The target is a TrpR-like protein of the YerC/YecD family from Candidatus Saccharibacteria.

Target sequence: MYLMNTSTVWKSPEAKRFSQVLAGIDDIALMQAFLRDVMTEKEIREVSTRLKAAALLRAGYTYDQIVKETRLSTRTVARIRDWMDNGTGGYQAILSGDHAHTPPVDVG

Starting nanobody, numbered sequentially along the chain: QVQLQESGGGLVQPGGSLRLSCAASGTNVRLENVGWYRQAPGKERELVASIVPLGFLFYAESVEGRFTISRDNVKNTLYLQMNSLKPEDTAMYYCRDRDYDSWGQGTQVTVSS

Computed backbone of the complex, before any changes:
């Protein structure tokens, strides 16, 4: 698994502590409550939509299909692809076949 | 390798409902990147609905709100619930597993009075 941490943001004690708090939450109700308190609804939707776009990119969907589905711009989808390829490895780790942390059950 | 078998197609009146099933067999069946496609006579095969990594769902605009994709990982079966069917939904329906590039044989859905 490829993980690269070249970002300087994690040198901030506050940012590091925030990531540690998140890493300690394993209850979905608590995680949702915390994220809702800390983030705006718009921020949550934006992050969620970027994750969906990354999943669609990993699944082999075209930019046009992803733009229509997510309503993101082509430039935004391209930037997500760039981060998947050249970022810190976070998207690749989460989107890999290893689902030990989040095996969501689809509810139809 | 994953093998796929569709069932549940048939003749139905406009406004009716059908539920398609796609039974998957083989080794390491996960149904993590799977979908339903359809092909009407004289038209190209088009994506109808899919499940992608992390369990996100994708629907074609023409079926959104009317069709629901789901899966049962215990039975290794992918479903398509089709409600409020229209004559335009008449097509051969196929399931596909994109991770193995596998297709089923298809099941015919005909919406006609």

All structures and binding outcomes here are computed predictions, and none is an experimental measurement.

## Trial 1: E32T and S50D

With E32T in CDR1 and S50D in CDR2, the nanobody scores about level with the starting design. Neither side chain at position 32 holds a steady contact, and aspartate preserves the serine's hydrogen bond to target Y61. Binder P53 trades target A59 for A55 and R58, while binder N33 and R98 lose part of their hold. Neither change is kept.

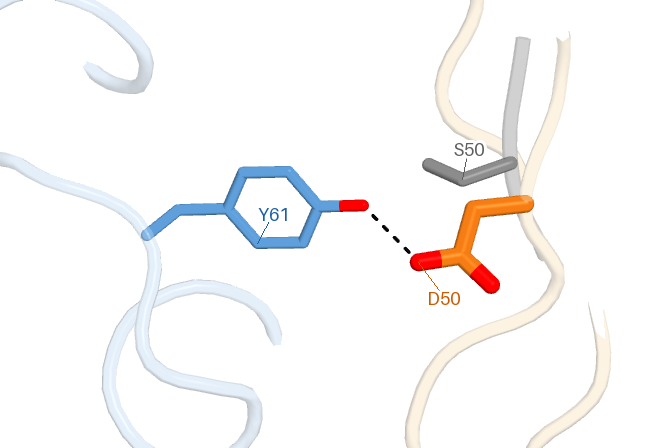
S50D beside target Y61, with the old side chain in gray, the new one in orange and target residues in blue. In every panel, a dashed line is a polar contact in that particular model; only those that persist from model to model count as bonds in the text.

## Trial 2: E32I, F58I and Y100S

The combination E32I, F58I and Y100S outperforms the starting design in silico. Positions 32 and 100 (CDR3) have no steady target contact before or after. In CDR2, isoleucine keeps the phenylalanine's contacts with target Y61 and E69 and adds L56. That nonpolar fit may outweigh the loss of binder L47's contact with Y61 and binder L57's backbone hydrogen bond to target K52, though no single change can be credited. All three are carried forward in the best design so far.

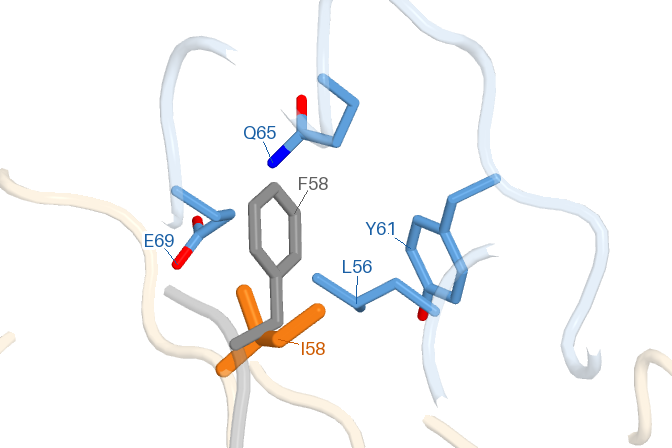
F58I with target L56, Y61, Q65 and E69.

## Trial 3: N33G and L57I

N33G with L57I scores far below the best design so far. In CDR1, N33 lies against target A59 and hydrogen-bonds to its backbone. Glycine does neither, and binder P53 also loses A59. Position 57 only grazes target K52 either way, making the missing asparagine the likelier cause.

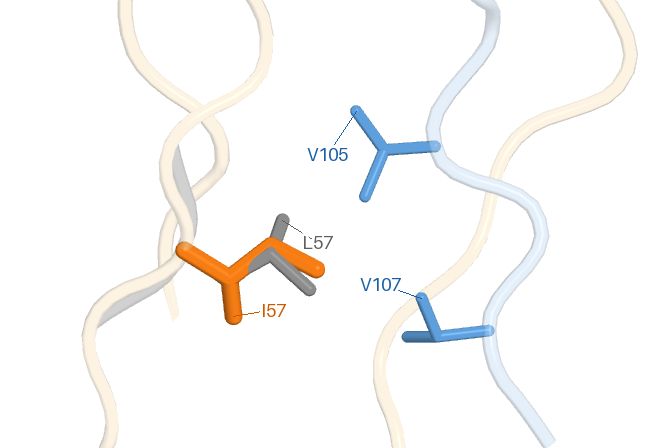
L57I with target V105 and V107.

## Trial 4: R30T, F56I and L57W

Together, R30T, F56I and L57W underperform by a wide margin in silico, and the nanobody cannot be placed reliably. Binder R30 and L57 only brush the target, whereas the F56 ring rests against L51, K52 and A55 on a target helix. Branched isoleucine may cover that surface poorly.

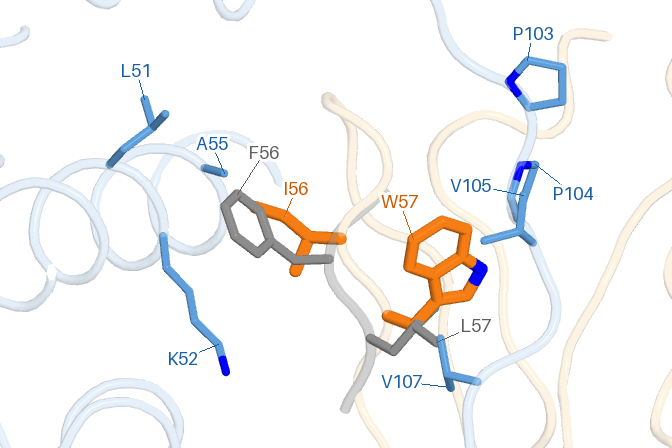
F56I and L57W with target L51, K52, A55, P103, P104, V105 and V107.

## Trial 5: L54Y and R98M

The pair L54Y and R98M scores far below the best design so far, with no dependable binding geometry. Binder L54 sits among the hydrophobic target residues L51, I94 and L95. In CDR3, R98 lies along target Y61 and hydrogen-bonds to the backbone of A59 and G60. Methionine cannot donate those bonds, although the bulkier tyrosine may also contribute.

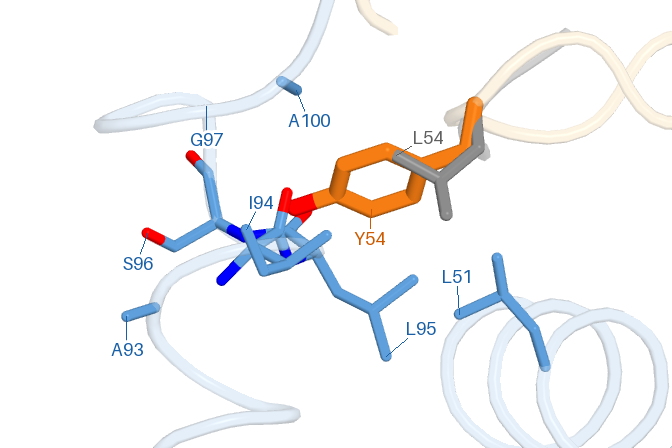
L54Y laid onto the earlier design's pose, near target L51, I94 and L95.

## Trial 6: S50W, L54D and F56M

A variant carrying S50W, L54D and F56M underperforms badly in silico, and its placement is uncertain. Tryptophan replaces the small hydrogen-bonding partner of target Y61, aspartate brings charge to a hydrophobic patch, and methionine removes the ring beside target K52 and A55. Any of these could be costly.

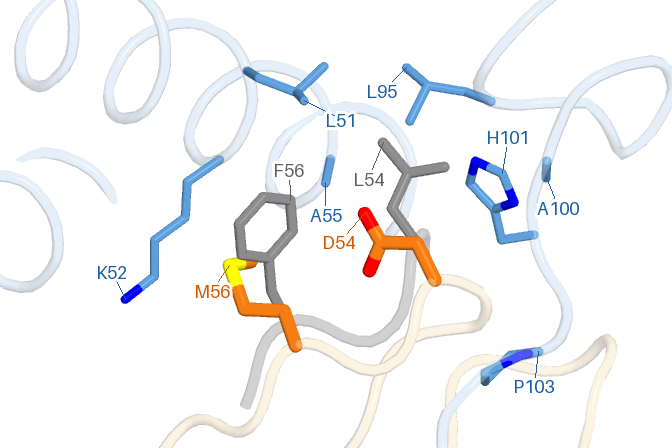
L54D and F56M laid onto the earlier design's pose, near target L51, K52, A55 and L95.

## Trial 7: F56A and R98F

F56A plus R98F scores far below the best design so far. No trustworthy complex emerges, so the explanation rests on the old contacts. Alanine is probably too short to span target L51, K52 and A55, and phenylalanine cannot replace the arginine's hydrogen bonds to the target backbone.

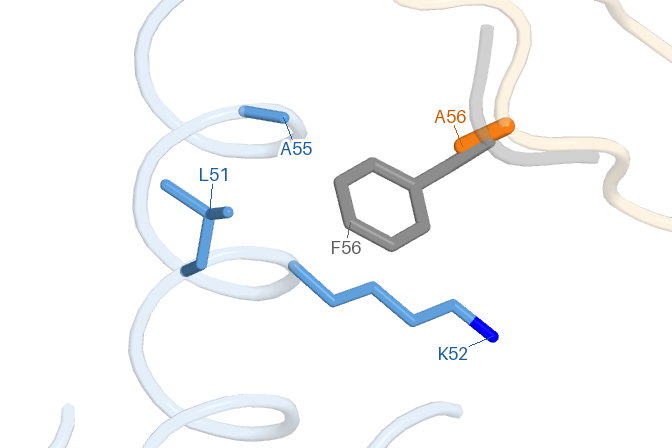
F56A laid onto the earlier design's pose, with target L51, K52 and A55.

## Trial 8: S50D, F56V and L57A

Combining S50D, F56V and L57A gives a design that greatly underperforms in silico. Aspartate still bonds to target Y61, but valine reaches only target K52, and alanine makes no steady contact. The nanobody shifts, breaking the bonds from its N33 to target A59 and from its R98 to target G60. Since S50D is tolerated in trial 1, the smaller side chains at 56 and 57 are the stronger suspects.

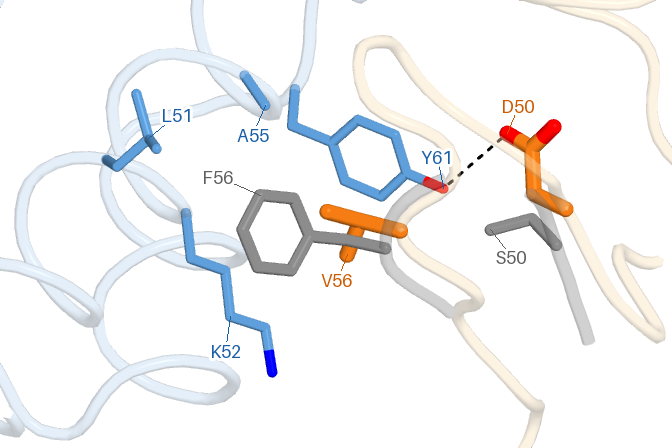
F56V and S50D with target L51, K52, A55 and Y61.

## Trial 9: L54W and R98W

Introducing L54W and R98W leaves the nanobody scoring far below the best design so far, without a settled position. Tryptophan may be awkward where leucine fits against target L51, I94 and L95. At 98, its rigid ring is unlikely to reproduce arginine's reach to the target backbone at A59 and G60.

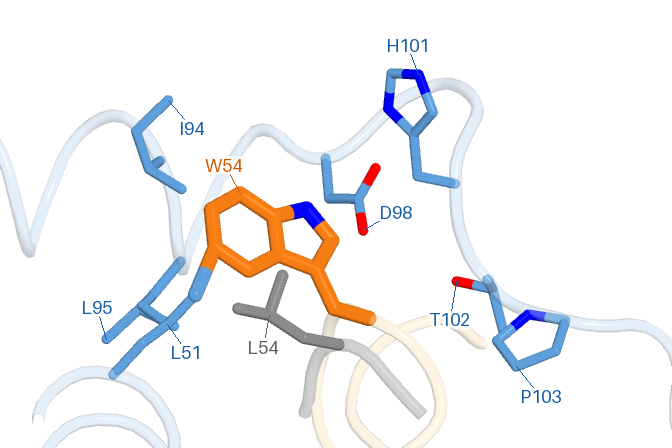
L54W with nearby target residues including L51, I94 and L95.

## Trial 10: N33M and L57M

N33M and L57M together score below the best design so far. Methionine at 33 still touches target A59 but loses the hydrogen bond, while position 57 remains marginal. The nanobody shifts, and its R98 lets go of target G60. The drop is milder than with glycine in trial 3, suggesting that both the asparagine's bulk and its amide help.

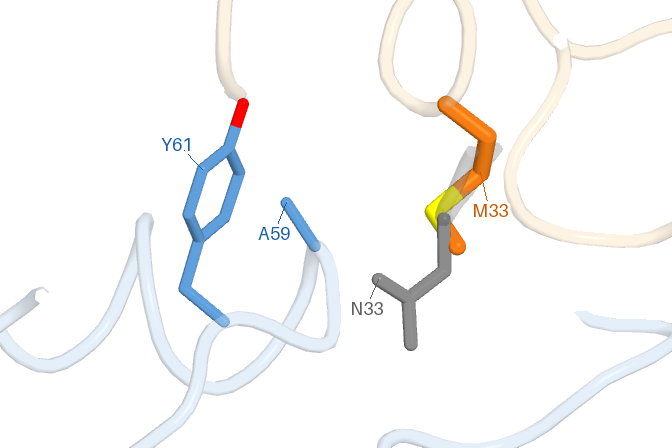
N33M with target A59 and Y61.

## Trial 11: V52P and L54R

With V52P and L54R, the design underperforms heavily in silico and has no reliable placement. Binder V52 nestles against target L56, A59 and Y61, and proline may distort the loop there. Arginine at 54 brings a charge to the nonpolar surface formed by target L51, I94 and L95.

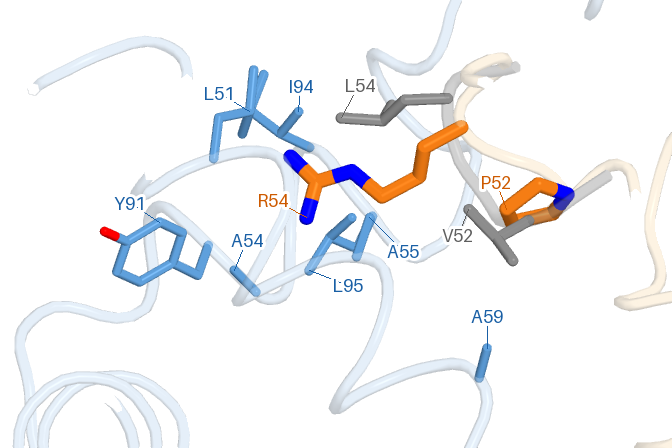
L54R and V52P laid onto the earlier design's pose, near target L51, A55, A59, I94 and L95.

## Trial 12: P53M and F56L

The changes P53M and F56L score far below the best design so far, leaving the complex unresolved. Binder P53 touches target A59 and probably stiffens CDR2, which flexible methionine would not do. Leucine at 56 stays hydrophobic but lacks the flat ring that meets the target helix.

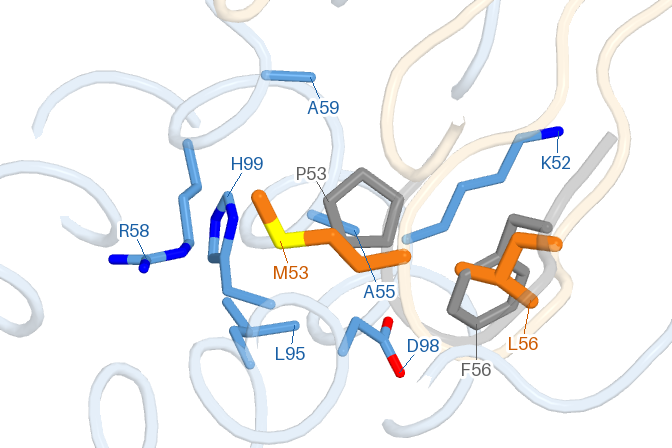
P53M and F56L near target K52, A55, R58 and A59.

## Trial 13: V52F and I58T

V52F paired with I58T underperforms markedly in silico, with no convincing arrangement of the chains. Both original side chains touch target L56 and Y61. Phenylalanine may crowd this shared surface, while threonine offers it less nonpolar area.

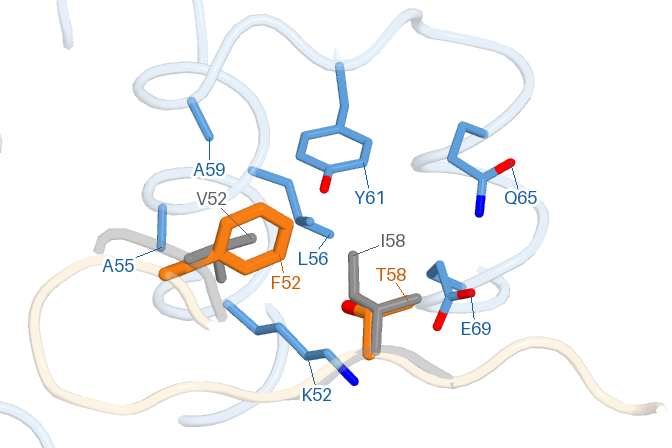
V52F and I58T laid onto the earlier design's pose, near target L56, A59, Y61 and E69.

## Trial 14: S50L, V52K and F56I

A design with S50L, V52K and F56I scores far below the best design so far, and its docking is doubtful. Leucine cannot hydrogen-bond to target Y61, lysine puts a long, charged chain beside target L56 and A59, and position 56 again loses its ring. The separate costs are unknown.

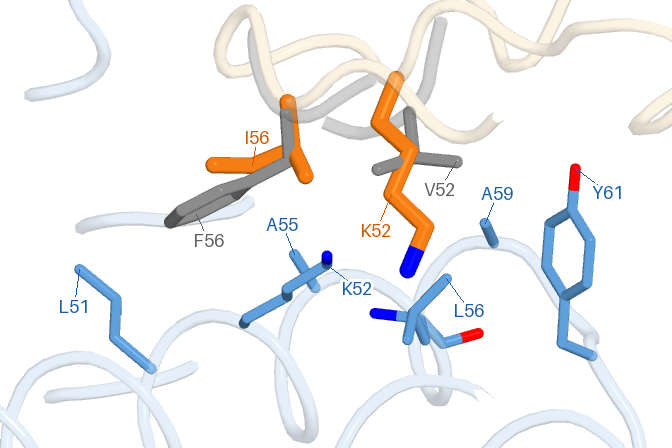
V52K and F56I laid onto the earlier design's pose, with target L51, K52, A55, L56, A59 and Y61.

## Trial 15: L54Y and L57W

L54Y with L57W underperforms severely in silico. Tyrosine retains target L51, I94 and L95 and adds A100. Tryptophan meets the target's terminal D106, V107 and G108, and binder Y59 and I69 form hydrogen bonds to G108. These gains do not explain the drop, though contacts with a possibly mobile tail may be worth little.

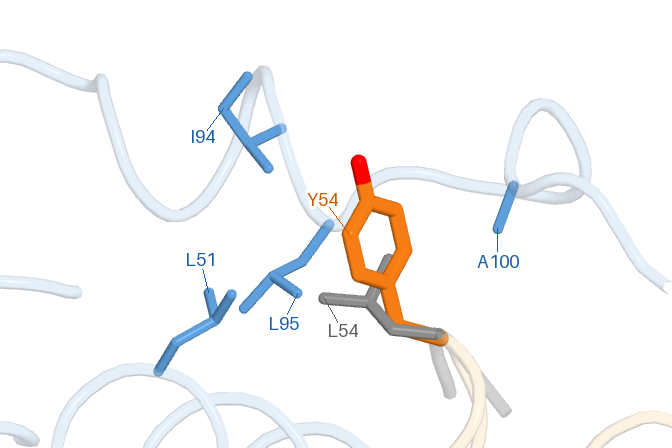
L54Y with target L51, I94, L95 and A100.

## Trial 16: S50M and I58F

Making S50M and I58F yields a variant that scores far below the best design so far and cannot be positioned with confidence. The starting design accommodates phenylalanine at 58, so suspicion falls more on methionine, which is larger than serine and lacks its hydroxyl for bonding to target Y61.

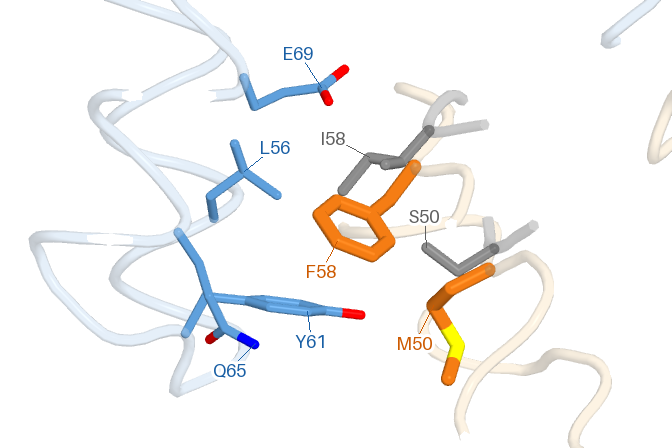
I58F and S50M with target L56, Y61, Q65 and E69.

## Trial 17: G55F, L57Y and I58F

The set G55F, L57Y and I58F strongly underperforms in silico. F55 gains target A100, T102 and P103, while Y57 hydrogen-bonds to target D106 and touches V107 and G108. However, binder F58 loses target L56, binder N33 loses its bond to target A59, and binder P53 leaves A59 too. Contact with the tail apparently fails to compensate.

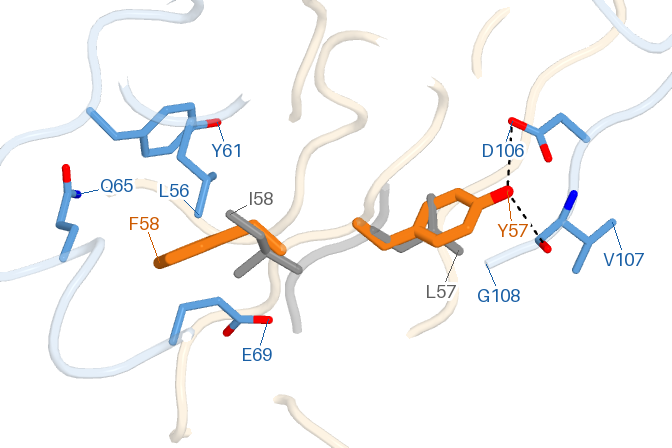
I58F and L57Y with target L56, Y61, Q65, E69, D106, V107 and G108.

## Trial 18: R30T and L54M

R30T alongside L54M scores far below the best design so far, without a credible bound arrangement. Binder R30 only skims target S96 and G97, and methionine keeps position 54 hydrophobic, so the old contacts hardly explain so large a fall. Leucine's exact shape may matter, or the arginine may do more than it appears to.

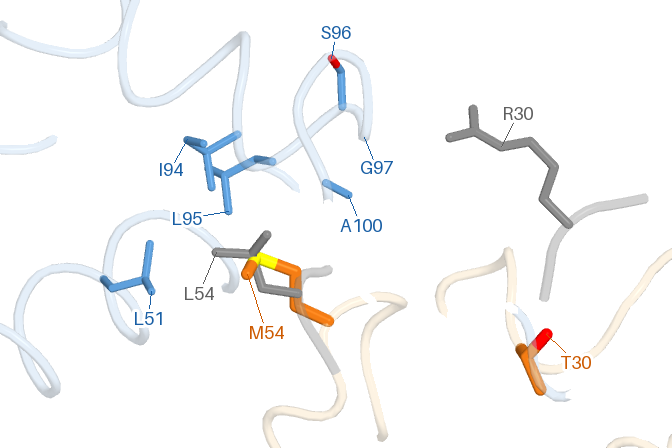
L54M and R30T with target L51, I94, L95, S96, G97 and A100.

## Trial 19: N28G and F56Y

With N28G and F56Y, the nanobody outperforms the best design so far in silico. Position 28 in CDR1 makes no steady contact either way. Tyrosine keeps a ring against target K52 and A55 but gives up L51. Binder R30 gains a hydrogen bond to the backbone of target S96, and binder V52 and P53 gain target A55 and R58, respectively. Either change could let the loops settle more closely, and both are kept.

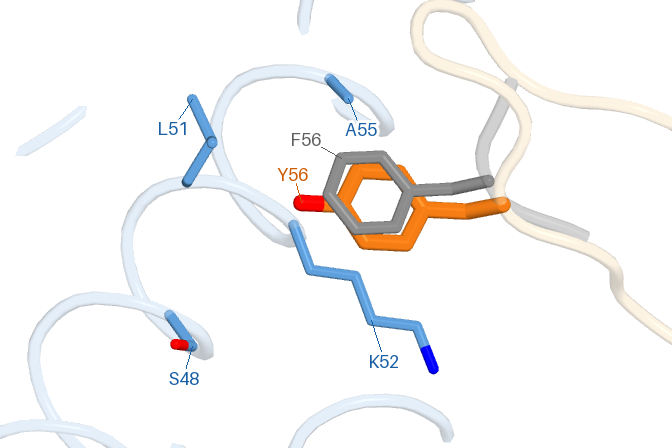
F56Y with target S48, L51, K52 and A55.

## The resulting design

The best design overall carries N28G, E32I, F56Y, F58I and Y100S. It scores far above the starting design, with moderate confidence in its predicted interface.

Final sequence: QVQLQESGGGLVQPGGSLRLSCAASGTGVRLINVGWYRQAPGKERELVASIVPLGYLIYAESVEGRFTISRDNVKNTLYLQMNSLKPEDTAMYYCRDRDSDSWGQGTQVTVSS

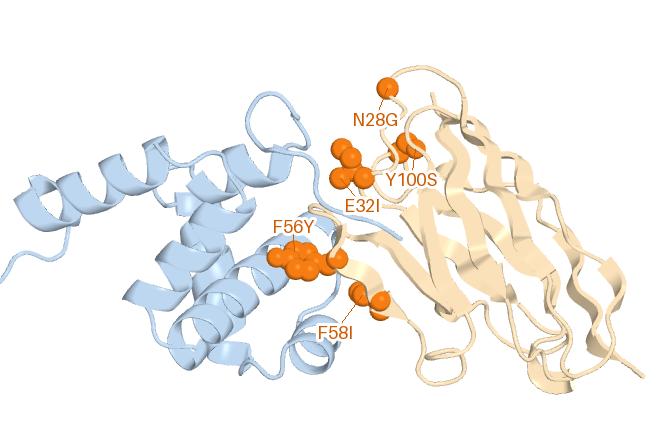
The whole final complex, with the target in pale blue, the binder in pale orange and side chains that differ from the start as orange spheres.

## What this target wants

The predictions favor a closely fitted, largely nonpolar CDR2. This means valine at 52 against target A55, L56 and Y61, proline at 53 beside target R58 and A59, and leucine at 54 against target L51, I94 and L95. Position 56 appears to need an aromatic ring over target K52 and A55, and isoleucine at 58 suits target L56, Y61 and E69.

Around this core, the predictions favor a small hydrogen-bonding residue at 50 for target Y61, with asparagine at 33 and arginine at 98 bonding to the target backbone at A59 and G60. In the final model, binder R30 bonds to target S96 but lies near the like charge of target R58, which forms a salt bridge with binder D99.

Because every trial combines changes, these preferences are inferences. They argue against charge or extra bulk at 52 and 54, large side chains at 50, losing the ring at 56 or the hydrogen bonds at 33 and 98, and adding aromatic residues at 55 or 57 that reach for the target's tail.